A phenylalanine, set on a strand beside a proline, was the most distinctive residue of the site on the target, an immunoglobulin-like domain of a BIg-containing protein from Gammaproteobacteria. All structures and binding effects described here came from calculation, and none from experiment.

Target sequence: NYLSCSGNEMVANVEVSTDHDVSVGTQAQAKVGDTIVMTVRTINSLNNIPVPFTAFTITKGMGYNRAGQVSGFDDPSSGAITMDNTQYGTSQSSKVYAGITDARGVATVEIKQPQGVGLKTVLSVTPVNSYLPNTVNYNVIFTTP

Starting minibinder, 92 residues: SSEEEESGGGMTAKLAIRVISQLSRYLAKEKSKEAEEVVIEILKKMIKAFLKSKGKGKGSVVNALRKMAKEYRKKYPKLYKAIKKMIKEIKQ

Here is the predicted structure of the unmutated complex.
């Protein structure tokens, strides 16, 4: 009854935006201490209709400070970038943020660097229910006030 | 009822079962050590939404969770334990 030969019918795309976009769909920037609200929408890739209650993950890449040092994954005191007030992607933890969209295919994720020297990272948003996942890579930049 | 002005659908039993099926498929494919934690986290969020909806079909959701727990008892003991806890929450 499930027709696996039509894998595209089971592919949910994610569309990502934030309230701090510098470049829509690709880059957001805020000051350390501010909150970026990321909106994740899960949509059917064939007809662009929202797909409710669809799981997705967000993987955080390495953080860089203004001096070019790799930080934020291994140094909690540097104010590592959080998602919904939880730190992800430390060198001692490969935690992946896991979310699920609501009845309208929408989820929000609060992204913040609470303190420290501003970091840059990449957030890779991927739907869980995809045979060929369409990952959206979002550059997130926190600047030091 | 101050916050029930929303006319949108809630997490129904059918949708919850669909999420459980999606996560079982994900576990079958995913090789990373984080897969178990991802599934546990999504299930927690799903169960919270399901219970908030106060909808019908608790028995069907429990049955789907039991099947998942039985299938992964040996391979994913943390998931097994988390599912047992979720079933208790649904039944209360």
């Amino acid at each position: 009854n499930y027709l696996s030969c039509s894998g595209n019918e089971m592919v949910a795309n994610v569309e990502v935006s934030t309230d701090h976009d510098v470049s829509v769909g690709t880059q957001a920037q805020a000051k350390v201490g501010d909150t970026i609200v990321m909106t994740v929408r899960t949509i059917n890739s064939l007809n662009n209709i929202p797909v409710p209650f669809t799981a997705f993950t967000i993987t955080k890449g390495m953080g860089y400070n203004r001096a070019g040092q790799v930080s934020g994954f291994d140094d909690p005191s540097s104010g590592a970038i959080t998602m919904d007030n939880t730190q992800y992607g430390t060198s001692q933890s490969s935690k992946v943020y896991a979310g699920i969209t609501d009845a309208r295919g929408v989820a929000t994720v609060e992204i913040k660097q609470p303190q420290g020297v501003g970091l840059k990272t990449v957030l890779s948003v991927t739907p869980v229910n995809s045979y060929l996942p369409n990952t959206v890579n979002y550059n997130v930049i926190f600047t030091t006030p | 009822s101050s916050e029930e002005e929303e006319s949108g659908g809630g997490m129904t039993a059918k949708l919850a079962i669909r999420v459980i099926s999606q996560l079982s498929r994900y576990l079958a494919k995913e090789k990373s050590k984080e897969a178990e934690e991802v599934v546990i986290e999504i299930l927690k969020k799903m169960i919270k939404a399901f219970l908030k909806s106060k909808g019908k079909g608790k028995g069907s959701v429990v049955n789907a969770l039991r099947k998942m727990a039985k299938e992964y008892r040996k391979k994913y003991p943390k998931l097994y334990k988390a599912i047992k806890k979720m079933i208790k929450e649904i039944k209360q």

Binder M11, in a loop, and L15, in helix 1, lay against that phenylalanine, F53. Further along helix 1, R18 hydrogen-bonded to the target's P52 backbone, while V19, Q22 and Y26 met target I100, N129 and V128, respectively. From helix 2, V38 and I42 covered the target's strands around A55, T57, V96 and A98, and K45 hydrogen-bonded to the A98 backbone. Each mutant was built on, and compared with, the best design so far, termed the incumbent. Every replacement was in the binder.

## Mutant 1: positions 15, 18 and 25

With L15I, R18Y and R25K in helix 1, predicted affinity was lower. Isoleucine stayed against target F53, and neither residue at 25 engaged the target consistently. Tyrosine lost the arginine's hydrogen bond to the P52 backbone and only grazed target G7 and N8. That loss was a plausible cause, although the replacements were not tested separately.

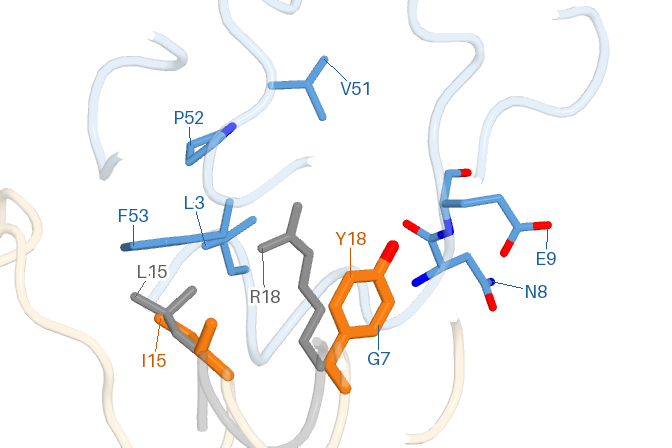
R18Y and L15I near target G7, N8, P52 and F53, with old side chains in gray, new ones in orange and target residues in blue. Here and below, any dashes link polar atoms that lie close in one sampled model; some don't hold up in repeat predictions, and the text doesn't count them.

## Mutant 2: position 15

The L15H mutant was predicted to bind better and became the incumbent. Histidine contacted target F53 as leucine had, and binder R25 gained a salt bridge to target E9. A flat imidazole ring may suit the aromatic F53 better than an aliphatic side chain, though the contacts did not establish this.

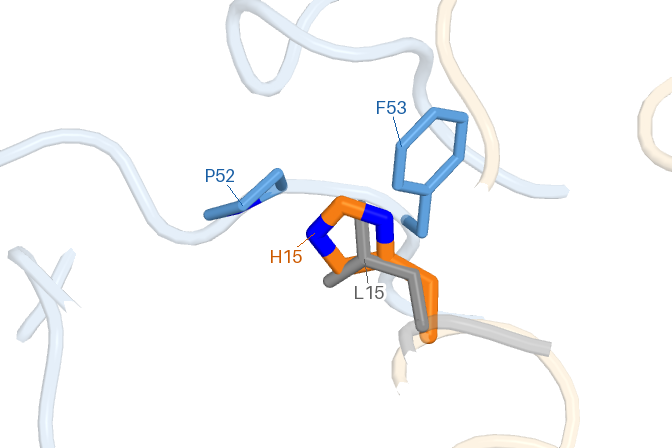
L15H beside target P52 and F53.

## Mutant 3: positions 34, 41 and 42

E34F, E41V and I42L, all in helix 2, were together disfavored by the calculation. F34 and V41 made fuller contact with target S94 and A98, respectively, than the glutamates had, and L42 added G99 to the isoleucine's partners, A55 and A98. Binder R25 lost its salt bridge. More nonpolar contact was thus no guarantee of improvement, and no single replacement could be blamed.

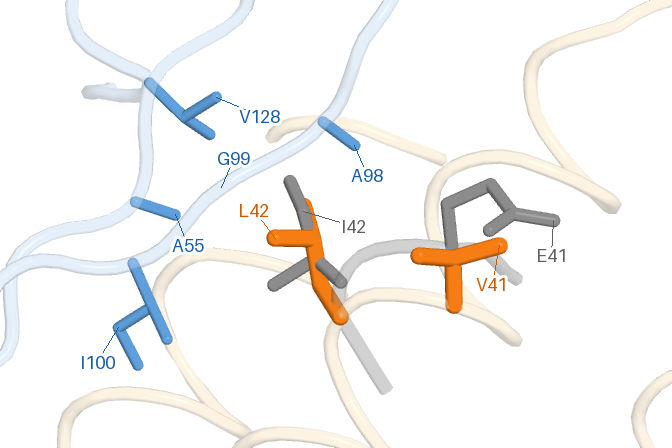
I42L and E41V near target A55, A98, G99 and I100.

## Mutant 4: position 38

V38L was predicted to bind much more weakly. Valine in helix 2 had spanned target T57, V96 and A98, whereas leucine reached only T57 and V96. New contacts from binder R18 and V19 to target F53 did not compensate. Leucine, which branches farther from the backbone, probably fitted this patch of strand poorly.

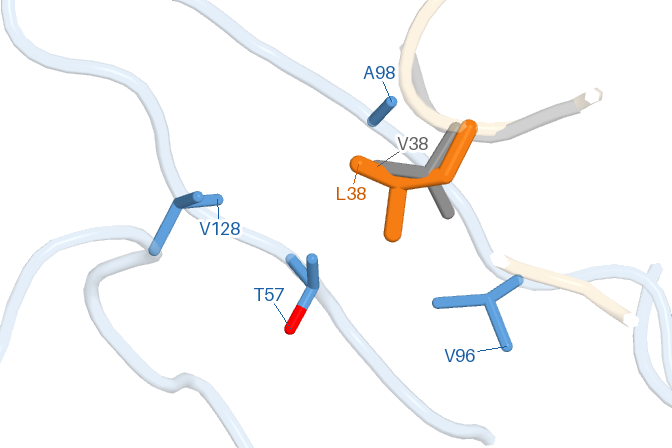
V38L against target T57, V96 and A98.

## Mutant 5: positions 11, 34 and 41

Predicted affinity was far lower for the combination of M11W, E34H and E41Y. Tryptophan kept the methionine's contact with target F53 and also reached I100. In place of glutamates that only brushed the target, H34 hydrogen-bonded to the S94 backbone and Y41 rested on A98. However, the binder moved, and its V19 and K45 both left I100. The added bulk may have displaced it.

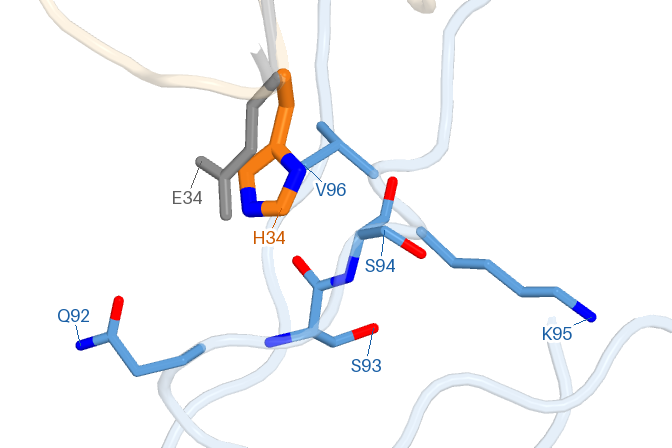
E34H beside target S94 and V96.

## Mutant 6: positions 15, 34 and 45

Together, H15S, E34D and K45A were expected to hurt severely. Serine still touched target F53, though with less surface to offer, and aspartate remained as marginal as glutamate. Alanine could supply neither the lysine's hydrogen bond to the A98 backbone nor its contact with I100. The shortening at 45, at 15, or at both was the likely cause.

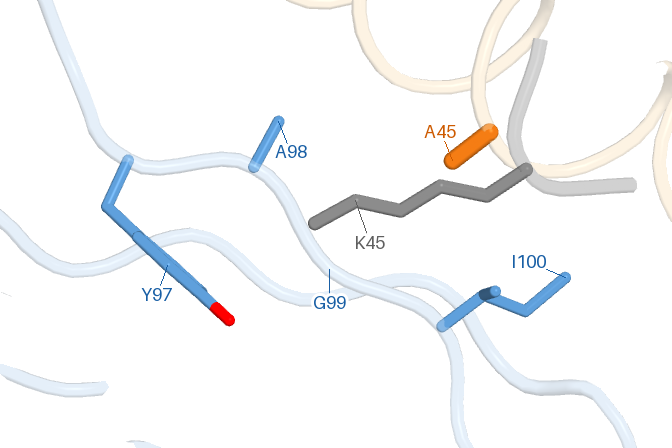
K45A near target A98 and I100.

## Mutant 7: positions 10, 11 and 25

The mutant carrying G10M, M11G and R25S was predicted to bind worse. Moving the methionine one place along the loop left neither position in lasting contact with target F53, and serine gave up the salt bridge to E9. The binder repositioned, bringing its H15 onto P52 and V19 onto F53. Uncovering part of F53 may have contributed to the decline.

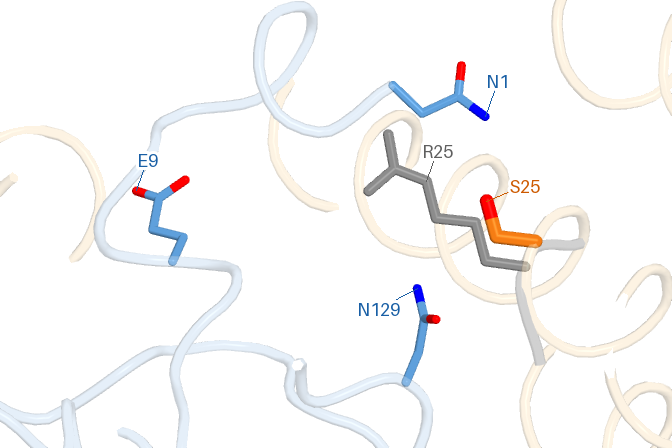
R25S near target E9 and N129.

## Mutant 8: position 38

V38I left predicted affinity about the same, so valine was kept. Isoleucine retained target T57 and V96 but not A98, and binder Q22 lost touch with N129. Since leucine had also lost A98, that contact could not explain the difference between these mutants. Branching at the beta carbon, shared by valine and isoleucine, was a more likely requirement.

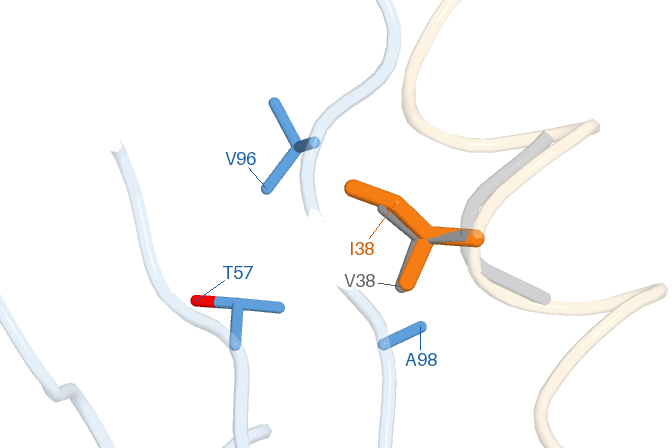
V38I against target T57, V96 and A98.

## Mutant 9: position 26

The calculation strongly disfavored Y26Q, in helix 1. Glutamine still met target V128, but the binder settled differently, with its R18 gaining a hydrogen bond to the F53 backbone. The broad tyrosine ring probably covered the nonpolar V128 and steadied the helix in a way that a flexible amide could not.

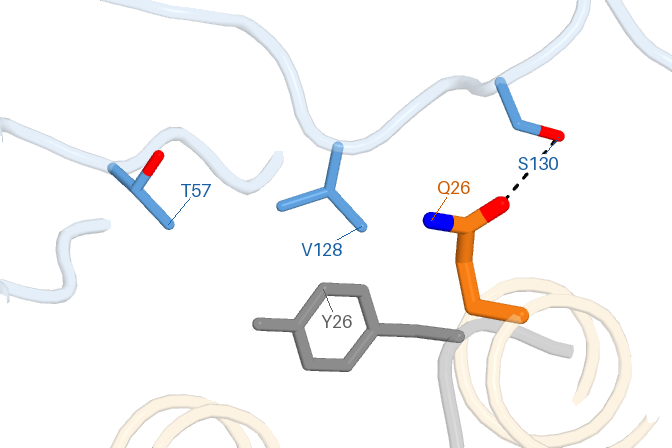
Y26Q near target T57, V128 and S130.

## Mutant 10: positions 22, 25 and 42

Q22D, R25V and I42V gave a mutant predicted to bind more tightly, and it replaced the incumbent. Glutamine had simply rested against target N129, whereas aspartate also hydrogen-bonded to it, a natural pairing of carboxylate and amide. The smaller V42 kept A55 and exchanged A98 for I100. V25 made no consistent contact, so the E9 salt bridge was dispensable in this setting. The gain could not be assigned to any one replacement.

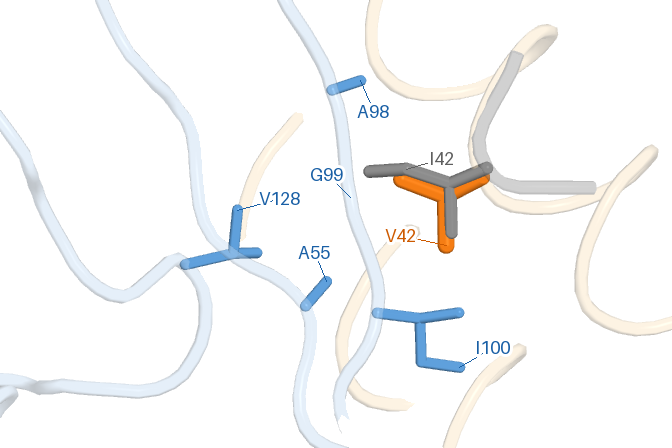
I42V near target A55, A98 and I100.

## Mutant 11: position 7

S7A made no appreciable difference to predicted affinity and was not retained. The loop serine had only skimmed target A103 and R104, and alanine made no regular contact, consistent with a position at the fringe of the interface.

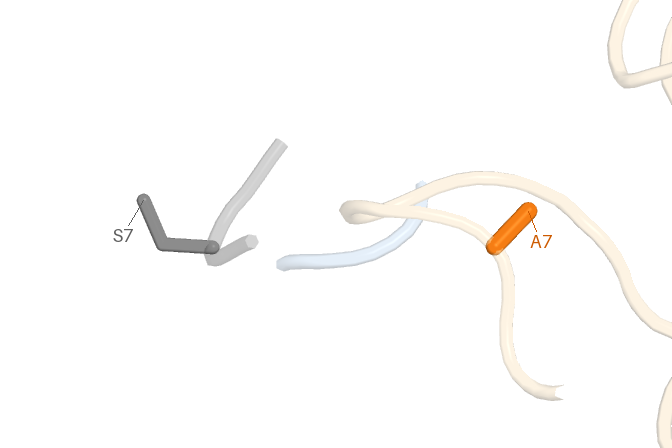
S7A, with the old binder laid onto the new pose and no target residue close enough to be drawn.

## Mutant 12: positions 29, 38 and 45

With K29M, V38A and K45H, the binder was predicted to bind far worse. M29 lost the lysine's contact with target Y131, A38 held only A98, and H45 engaged neither A98 nor I100. The binder shifted, its Y26 and V42 finding additional partners while D22 lost its hydrogen bond to N129. Alanine was probably too small for its patch and histidine too short to replace lysine, but their effects were not separated.

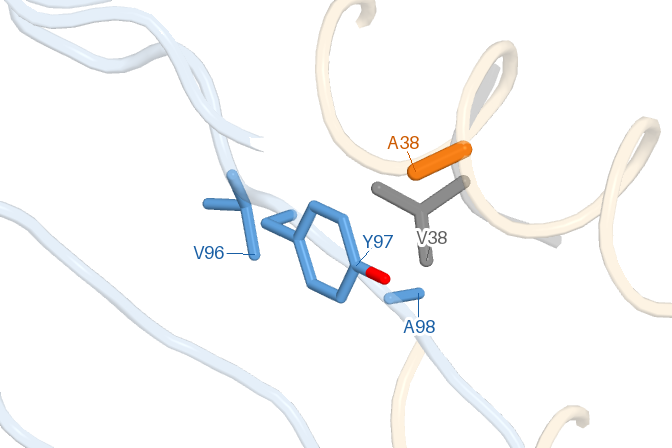
V38A near target V96, Y97 and A98, with the old binder laid onto the new pose.

## Mutant 13: positions 7, 22 and 29

S7P, D22E and K29A were jointly about neutral in the calculation, and the incumbent stood. Glutamate preserved the hydrogen bond to target N129, suggesting that either acid could serve. P7 and A29 stayed clear of the target. Losing the Y131 contact had no evident cost here, which pointed to positions 38 and 45 as the likelier problems in the preceding mutant.

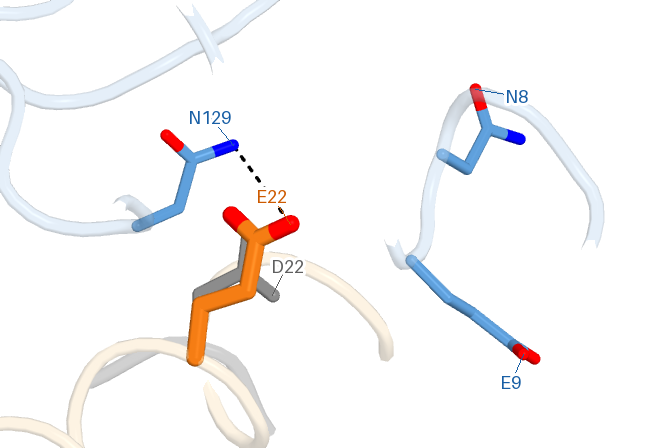
D22E near target N8, E9 and N129.

## Mutant 14: position 15

For H15R, predicted affinity was lower. Arginine stayed against target F53 and added hydrogen bonds to the backbone of P52 and F53, but binder R18 lost its own bond to P52. The two arginines, a helical turn apart, may have competed for the same stretch of backbone.

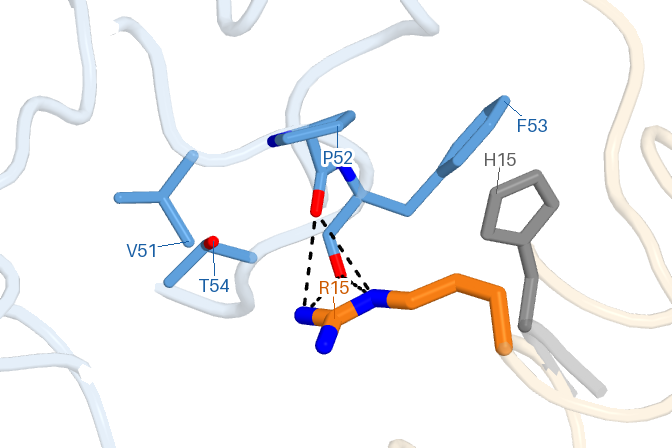
H15R beside target P52 and F53.

## Mutant 15: position 42

V42R was expected to hurt greatly. Valine had sat against target A55 and I100, but with arginine the complex could not be modelled reliably, leaving its contacts unknown. A long, charged side chain was presumably hard to accommodate on this close-fitting, nonpolar surface.

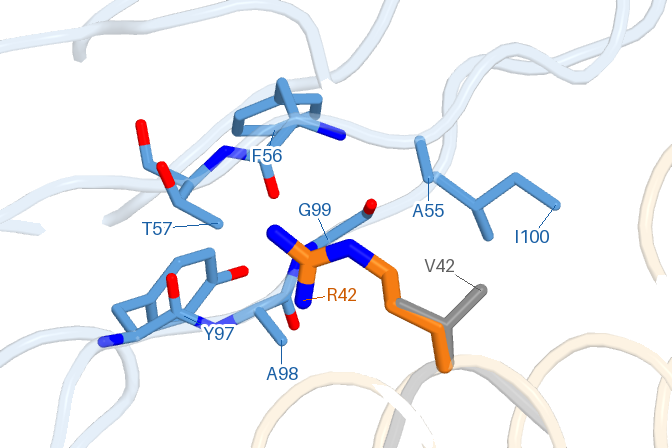
V42R near target A55, A98 and I100, with the mutant laid onto the earlier design's pose.

## Mutant 16: position 14

K14R, in helix 1, was predicted to bind about as well as the incumbent and was not adopted. Neither side chain engaged the target persistently, and the positive charge was conserved.

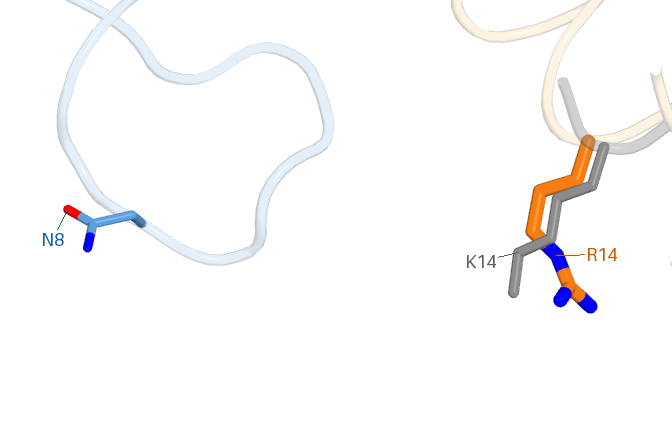
K14R near target N8.

## The final design and the target's preferences

The best design overall was mutant 10, which carried L15H, Q22D, R25V and I42V. Its interface was modelled with confidence, and its predicted affinity was far higher than that of the starting binder.

Final sequence: SSEEEESGGGMTAKHAIRVISDLSVYLAKEKSKEAEEVVIEVLKKMIKAFLKSKGKGKGSVVNALRKMAKEYRKKYPKLYKAIKKMIKEIKQ

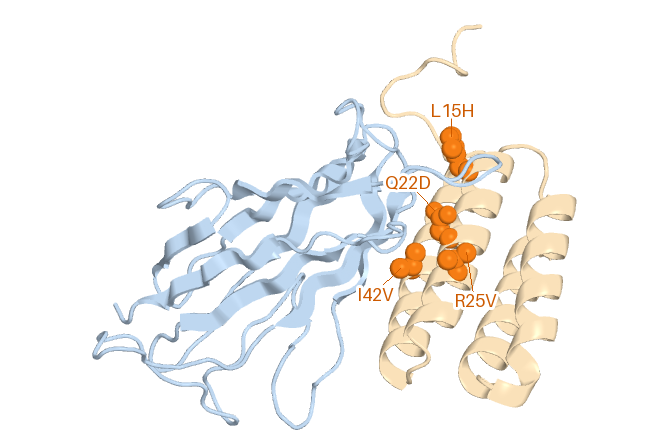
The whole final complex, with the target in pale blue, the binder in pale orange and side chains that differ from the start as orange spheres.

The predictions favored surrounding target F53 with binder M11, H15 and V19, while R18 hydrogen-bonded to the adjacent backbone. At 15, histidine was preferred to both leucine and arginine. Further along helix 1, they favored the aromatic Y26 against target V128 and, on evidence from combined replacements only, an acid at 22 facing N129.

On helix 2, the calculation favored compact, beta-branched side chains: valine or isoleucine at 38, over target T57 and V96, and valine at 42, against A55 and I100. K45 appeared worth keeping for its reach to the A98 backbone and I100, although it was never replaced alone. Binder positions 7, 14, 25 and 29 seemed more permissive.

The clearest replacements to avoid, by prediction, were leucine at 38, arginine at 42 and glutamine at 26. Combinations that put aromatic bulk at 34 and 41 were also disfavored despite their added contacts, suggesting that this target rewarded close fit more than additional surface.